The target is the PepSY domain-containing protein from Microbulbifer, and the binder is a small helical protein of 94 residues.

Target sequence: MKPINKLILATIAATAIHPAIADEKPPPGAMALSTVLTKLEQQGFTPIVEVDLDKGRWKVEAYKGDQKHELEVDPNSAEILSDKPDS

Starting binder, the first reference: GVFDEKVKILLEELKNASPDDLFQVIRQIFKNLKNMSFKDRKSVFSEIKKILQERRDNSDDGDEKSVIKRVFKTLNWYFYDLLQEEDFDFEEEQ

Computed backbone of the complex, before any changes:
């Protein structure tokens, strides 16, 4: 049995023109977004408020305690590349 | 309907949640999908998209529309792995 259509999910990015290429699709081999977010939650970043893809990195707004943070996260490794309190 | 009662409650909440709470509610829905069949997960995903599209179309608040647009864009990436056949149950095999 085949997945419903891996090409359908990939076509989200395949219909992109050059202005959207940078933020249409995570890089090849990227970890599933749901897994990335779970790893962030395990590090205390919860609740997650917003997720965007910018220039090949996840931009995640999430709380840690009562402080909102803006994270840049590597989609391949879930490594936090930048962590800035939102102030 | 065909959804778990908790998921039904969360879907109703999604219709009225503030823009800042939208992804949080979707995240809670997502956490309840892992024990559902592939078919039911697809149905919930479709309902989330419908609710978000209706909210976006009916809103006259530009900040809200922008948040919904970003949530909607993220939704496909977020649910991608839940919709993979590699996690499918055997109901399809009937």

Every structure, contact and outcome described here was computed, not measured, so "stronger" and "weaker" are predictions about binding, and whether any of these designs binds in reality is unknown.

The first step made a single mutation, R27H, on the binder's second helix. The R27H variant was predicted to show binding on par with the reference. Arg27 had packed against the target's Leu37 and formed a salt bridge with the target's Glu41. His27 kept the leucine contact, added one with the target's Ile48, and held Glu41 through a hydrogen bond instead. The binder also settled slightly differently, with its Phe23 reaching the target's Glu50 and its Gln24 bonding to the backbone of Ile48. The exchange of one polar link for another probably left the balance even. The starting design remained the reference.

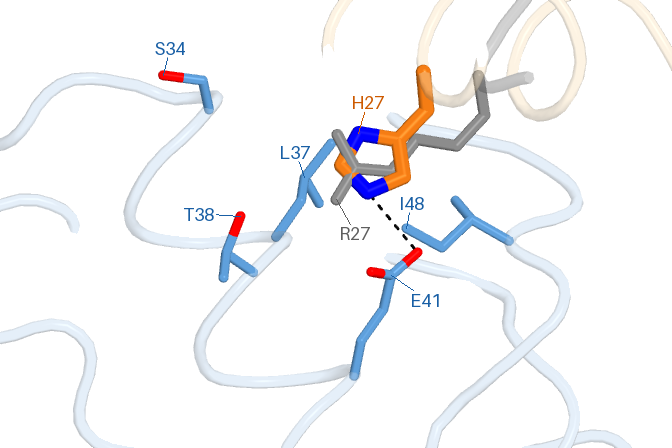
R27H, with the old side chain in gray, the new one in orange and the target's Ser34, Leu37, Thr38, Glu41 and Ile48 in blue. These views use one predicted model apiece and draw its polar contacts as dashes; the text goes by what most predictions agree on, which may be fewer bonds.

The next step combined R70V and T74Y, both on the binder's fourth helix. Together, these mutations were predicted to hurt binding. Arg70 had formed a salt bridge with the target's Glu50, while Thr74 had packed on Val51 of the target and hydrogen-bonded to its backbone. The model of the double mutant was too uncertain for its new contacts to be read. Valine carries no charge to pair with Glu50, which may account for part of the loss, but the two mutations were not separated. The starting design stayed in place.

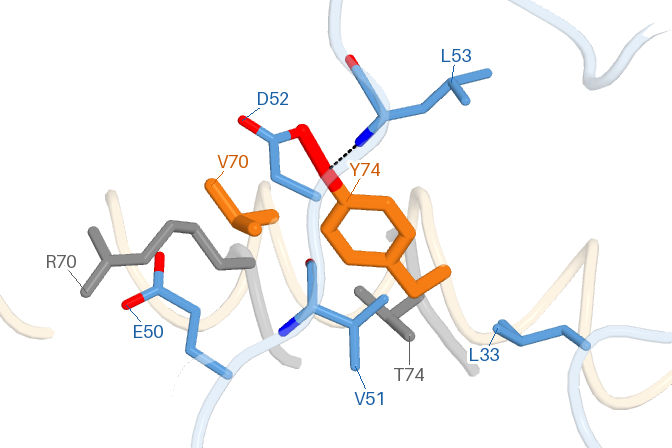
T74Y and R70V, shown with the target's Leu33, Glu50, Val51, Asp52 and Leu53.

E86D and E92R came next, both in the loop that ends the binder. Versus the reference, the double mutant was probably an equally good binder, according to the prediction. Neither glutamate had a lasting contact with the target, and neither replacement found one, although the modelled pose moved somewhat. Even the reversal of charge at position 92 had little to act on, which is the likely reason for the flat result. Neither mutation was carried forward.

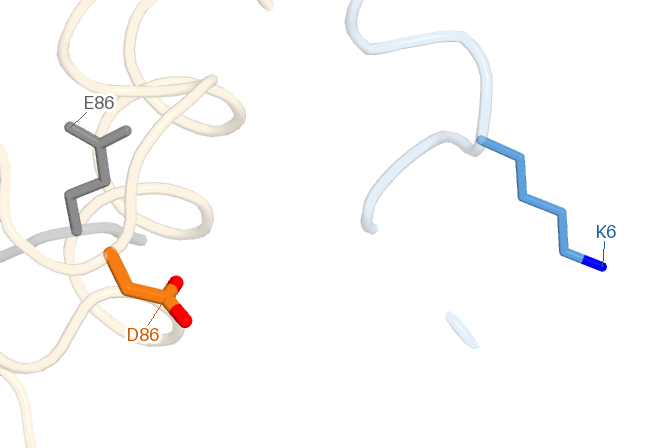
E86D, shown with the target's Lys6.

F38L replaced an aromatic side chain with a smaller aliphatic one on the binder's third helix. The variant was predicted to bind on par with the reference. Phe38 had made no steady contact with the target, and Leu38 made none either. The pose shifted without changing the contacts that mattered elsewhere. Since both residues are hydrophobic and neither met the target, a neutral outcome is unsurprising. The reference was unchanged.

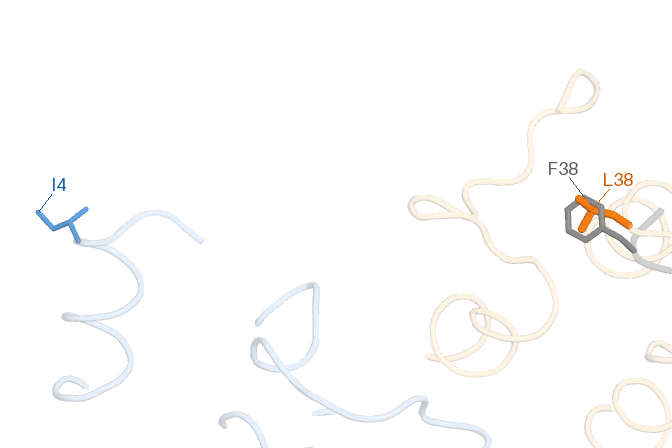
F38L, shown with the target's Ile4.

E85M, near the end of the binder's fourth helix, exchanged a negative charge for a flexible hydrophobic side chain. The mutation was predicted to be neutral for binding. Position 85 lacked a steady target contact before and after. In the shifted pose, the binder's Tyr80 packed against the target's Lys25, while its Thr74 lost its packing on the target's Val51. One contact gained and one lost may roughly have cancelled. The starting design was retained.

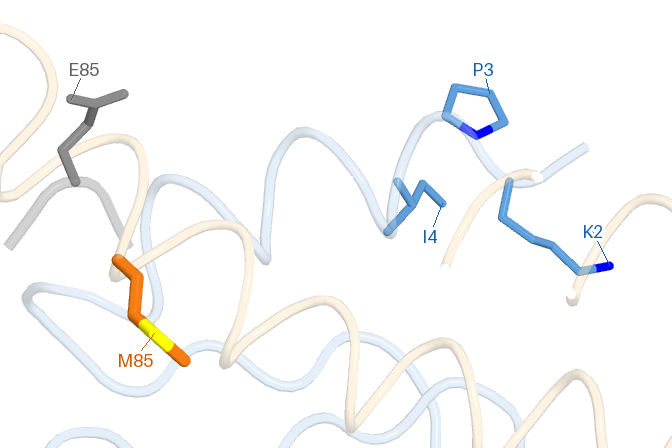
E85M, shown with the target's Lys2, Pro3 and Ile4.

The following step paired Y78T with E85Y, both on the fourth helix. Versus the reference, this variant was probably the weaker binder, again by prediction. Tyr78 had lain against the target's Leu33, Ser34 and Leu37, whereas Glu85 had no steady partner. The new complex was not modelled confidently enough to show what Thr78 or Tyr85 did. Threonine is much smaller than tyrosine and could cover less of that surface, a plausible cause, though the accompanying change at position 85 prevents a firm assignment. Both mutations were dropped.

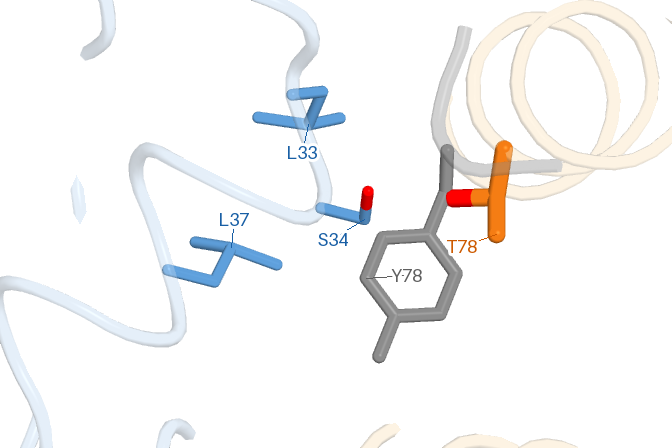
Y78T, shown with the target's Leu33, Ser34 and Leu37.

G1S altered the first residue of the binder. The G1S variant was predicted to show binding on par with the reference. Gly1 had lain away from the interface, and Ser1 gained no steady contact. The pose changed a little, and Thr74 of the binder no longer packed on the target's Val51, yet the predicted binding held. A small polar residue at a remote terminus probably had little direct influence. The reference stayed as it was.

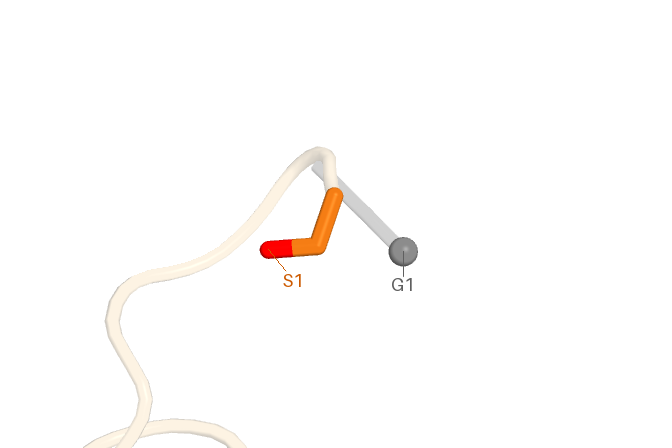
G1S, with the old binder laid onto the new pose; no target residue lies close enough to be drawn.

E86Q removed a negative charge from the binder's terminal loop while keeping a side chain of similar size. The mutation was predicted to be neutral for binding. Neither Glu86 nor Gln86 had a steady target contact. Elsewhere, in a shifted pose, the binder's Lys73 acquired a salt bridge with the target's Glu24, but this brought no predicted advantage, and the contacts do not explain why. The starting design remained the reference.

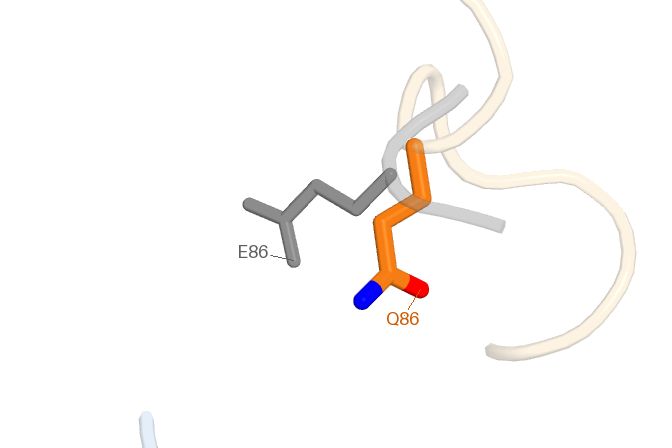
E86Q, with the old binder laid onto the new pose; no target residue lies close enough to be drawn.

F38I returned to the third helix with a branched aliphatic residue. Versus the reference, the F38I variant was probably an equally good binder, as computed. Ile38, like Phe38 before it, had no steady contact with the target. Together with the earlier leucine, this suggests that position 38 tolerates different hydrophobic shapes because it stands outside the main interface. The mutation was not retained.

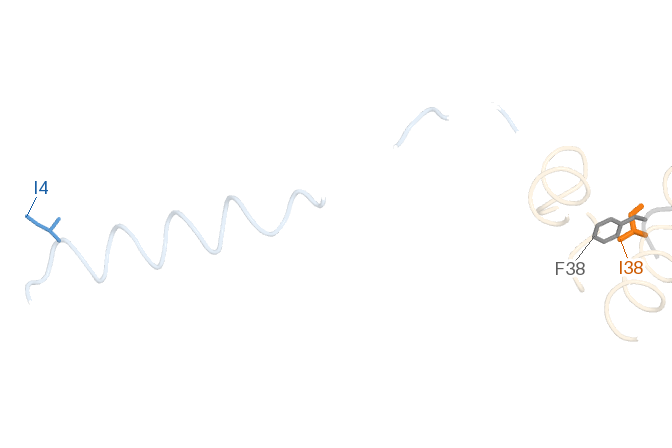
F38I, shown with the target's Ile4.

R27K and K42Y were then introduced together, on the second and third helices. The double mutant was predicted to show weaker binding than the reference. Arg27 had packed on the target's Leu37 and paired with its Glu41; Lys42 had no steady target contact. No reliable picture of the new contacts emerged. Lysine preserves the positive charge at position 27, so loss of charge there cannot be the explanation, and the responsible mutation remains unknown. The starting design was kept.

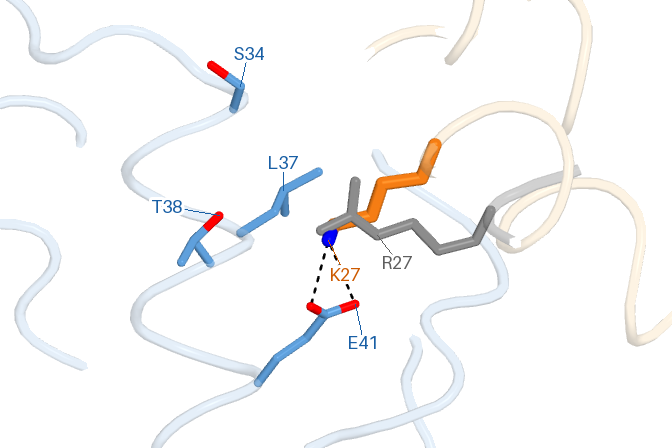
R27K, shown with the target's Ser34, Leu37, Thr38 and Glu41.

R27H reappeared, this time together with Y78H. The pair was predicted to help binding, by a large margin. His27 packed on the target's Leu37 and Thr38 and hydrogen-bonded to Glu41, in place of arginine's salt bridge. His78 kept the contacts with Leu33 and Ser34 but gave up tyrosine's contact with Leu37. In the shifted pose, the binder's Phe23 also touched Glu50 and its Gln24 bonded to the backbone of Ile48, while Thr74 lost its bond to the backbone of Val51. R27H alone had been neutral, so the gain appears to depend on Y78H, either by itself or in combination; a smaller, more polar aromatic ring may suit this mixed surface. Both mutations were carried forward, and this double mutant became the new reference.

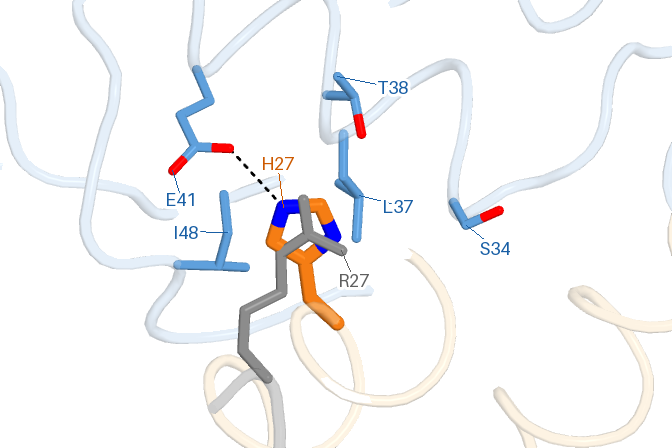
R27H, shown with the target's Ser34, Leu37, Thr38, Glu41 and Ile48.

F23W enlarged an aromatic residue on the second helix. Versus the new reference, the F23W variant was probably a much weaker binder, by prediction. Phe23 had packed on the target's Val49, Glu50 and Val51. The model gave no dependable contacts for Trp23. Both side chains are aromatic, so the greater bulk of tryptophan is the likelier problem, perhaps because the site had little room for it. Phe23 was retained.

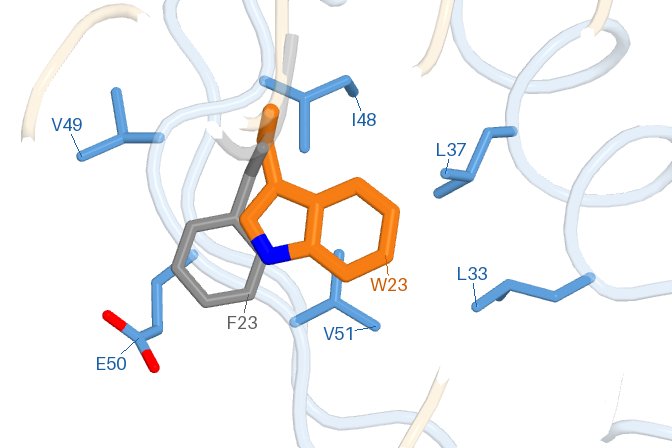
F23W, with the variant laid onto the earlier design's pose and the target's Leu33, Leu37, Ile48, Val49, Glu50 and Val51 shown.

K34Q and Y80F were tested together, on the second and fourth helices. The double mutant was predicted to show weaker binding than the reference. Lys34 had only grazed the target's Thr35, whereas Gln34 hydrogen-bonded to Ser34 of the target. Tyr80 had made slight contact with Lys25 and Pro26, and Phe80 packed more firmly on Lys25. These local contacts looked better, not worse, so they do not explain the decline, nor do they show which mutation caused it. The reference kept Lys34 and Tyr80.

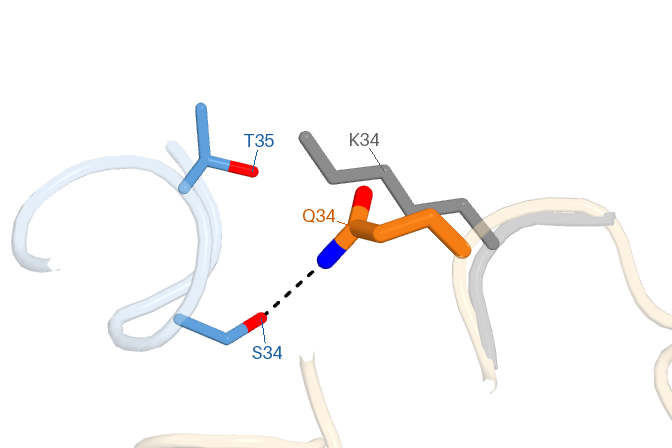
K34Q, with the old binder laid onto the new pose and the target's Ser34 and Thr35 shown.

F30V and W77I next replaced two aromatic residues with smaller aliphatic ones. The combined change was predicted to be neutral for binding. Phe30 had only brushed the target's Ser34, and Val30 did the same. Trp77 had packed on Leu33, Asp52, Leu53 and Trp58 and hydrogen-bonded to the backbone of Glu24. Ile77 lost that bond but still packed on Leu33 and Trp58, and on Pro26 as well; the binder's Lys73 gained a salt bridge with Glu24. The remaining hydrophobic packing may have offset the losses. Neither mutation was adopted.

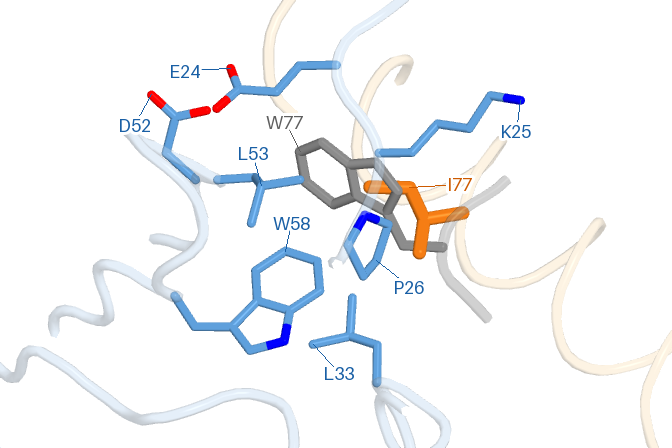
W77I, shown with the target's Glu24, Lys25, Pro26, Leu33, Asp52, Leu53 and Trp58.

Q24M exchanged a polar side chain for a hydrophobic one of similar length. Versus the reference, the Q24M variant was probably a far weaker binder, as predicted. Gln24 had packed on the target's Pro47 and hydrogen-bonded to the backbone of Ile48. Methionine's placement could not be modelled with confidence, but its side chain cannot make an equivalent hydrogen bond, which probably contributed to the loss. Gln24 was kept.

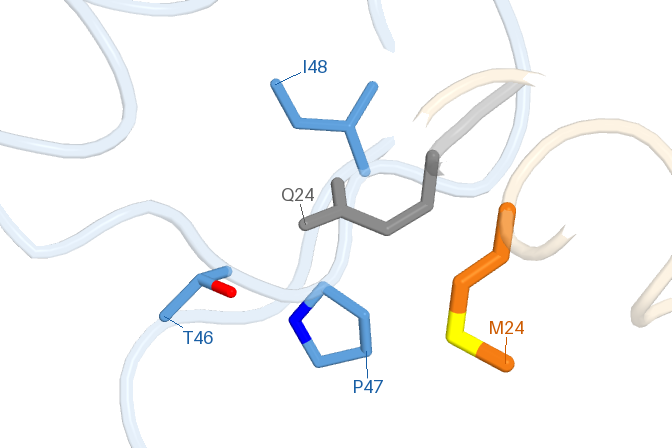
Q24M, shown with the target's Thr46, Pro47 and Ile48.

F30Y added a hydroxyl group to the aromatic ring at position 30. The variant was predicted to show far weaker binding than the reference. Phe30 had barely met the target's Ser34; Tyr30 packed on it and formed a hydrogen bond. The shifted pose also brought the binder's Asp20 onto Val49 and its Arg70 onto Asp52, but cost His27 its contact with Thr38 and Trp77 its contact with Asp52. The added bond evidently did not compensate, and the listed contacts alone do not account for so large a drop. Phe30 stayed.

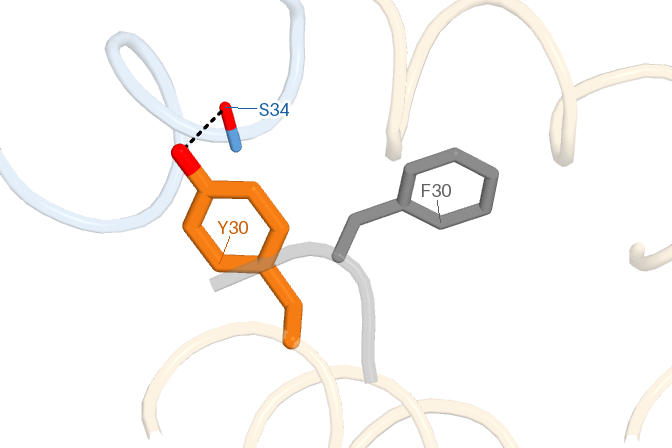
F30Y, shown with the target's Ser34.

K73I replaced a positively charged residue on the fourth helix with a hydrophobic one. The mutation was predicted to hurt binding badly. Lys73 had formed a salt bridge with the target's Asp52. The new arrangement was too uncertain to interpret, but isoleucine cannot pair with that negative charge, a likely reason for the loss. Lys73 remained in the reference.

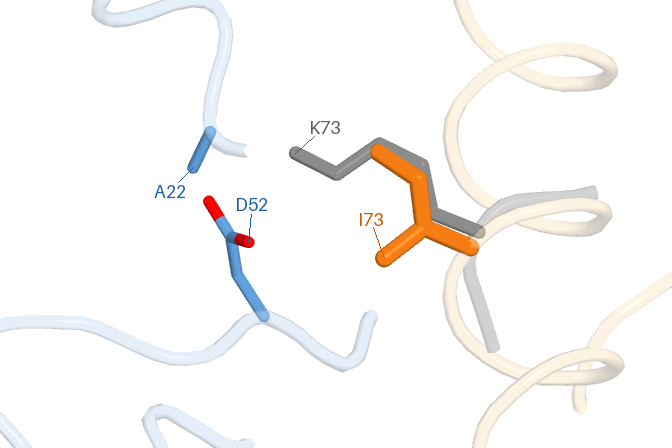
K73I, with the variant laid onto the earlier design's pose and the target's Ala22 and Asp52 shown.

T74V replaced a hydroxyl group with a methyl group at almost constant size. Versus the reference, the T74V variant was probably the stronger binder, by a plain predicted margin. In the reference, Thr74 had made only faint contact with the target's Leu33 and Val51. Val74 packed properly on Val51, and a nonpolar side chain is a natural match for that valine. The mutation was carried forward, joining R27H and Y78H.

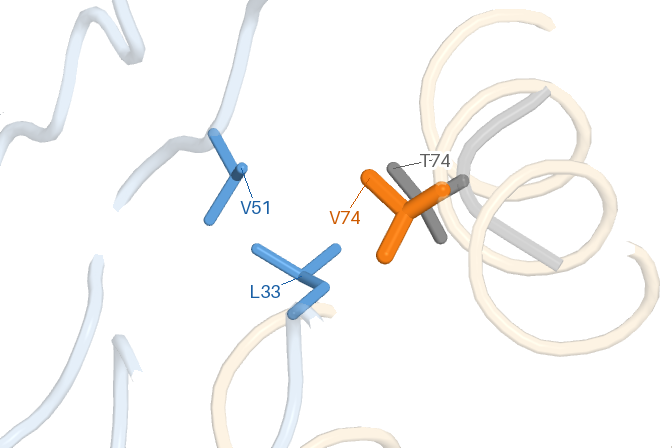
T74V, with the old binder laid onto the new pose and the target's Leu33 and Val51 shown.

This last variant was the best design overall, predicted to bind far better than the starting one, with a confidently modelled interface.

Final binder, carrying R27H, T74V and Y78H: GVFDEKVKILLEELKNASPDDLFQVIHQIFKNLKNMSFKDRKSVFSEIKKILQERRDNSDDGDEKSVIKRVFKVLNWHFYDLLQEEDFDFEEEQ

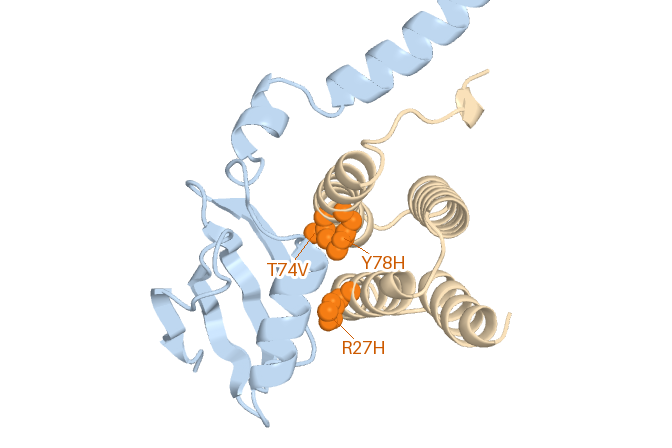
The whole final complex, with the target in pale blue, the binder in pale orange and the side chains that differ from the start as orange spheres.

The predictions favor a binder that meets this target with its second and fourth helices and matches a mixed surface of hydrophobic and charged residues. On the second helix, position 23 favors phenylalanine against Val49 and Glu50, and tryptophan should be avoided. Position 24 needs a polar side chain such as glutamine, able to reach the backbone of Ile48. Histidine suits position 27, beside Leu37 and Glu41, though alone it only equalled arginine. Position 30 is best left as phenylalanine; tyrosine was costly, while valine was tolerated alongside W77I.

On the fourth helix, position 73 calls for a positive charge facing Asp52. Position 74 favors a small nonpolar residue against Val51; tyrosine there failed only in company with R70V, so its own effect is uncertain. Arg70 pairs with Glu50 and seems worth keeping, with the same reservation. Histidine at position 78, against Leu33 and Ser34, accompanied the largest gain, while threonine appeared in a weaker double mutant. Trp77 makes broad contacts, yet isoleucine was accepted there together with F30V. Lys31, paired with Glu41, and Asp81, near Ala32 and Leu33, also belong to the final interface but were never varied. Changes at positions 1, 38 and 86, away from the steady contacts, offered no predicted benefit, and a new contact by itself, as F30Y showed, was no guarantee of stronger binding.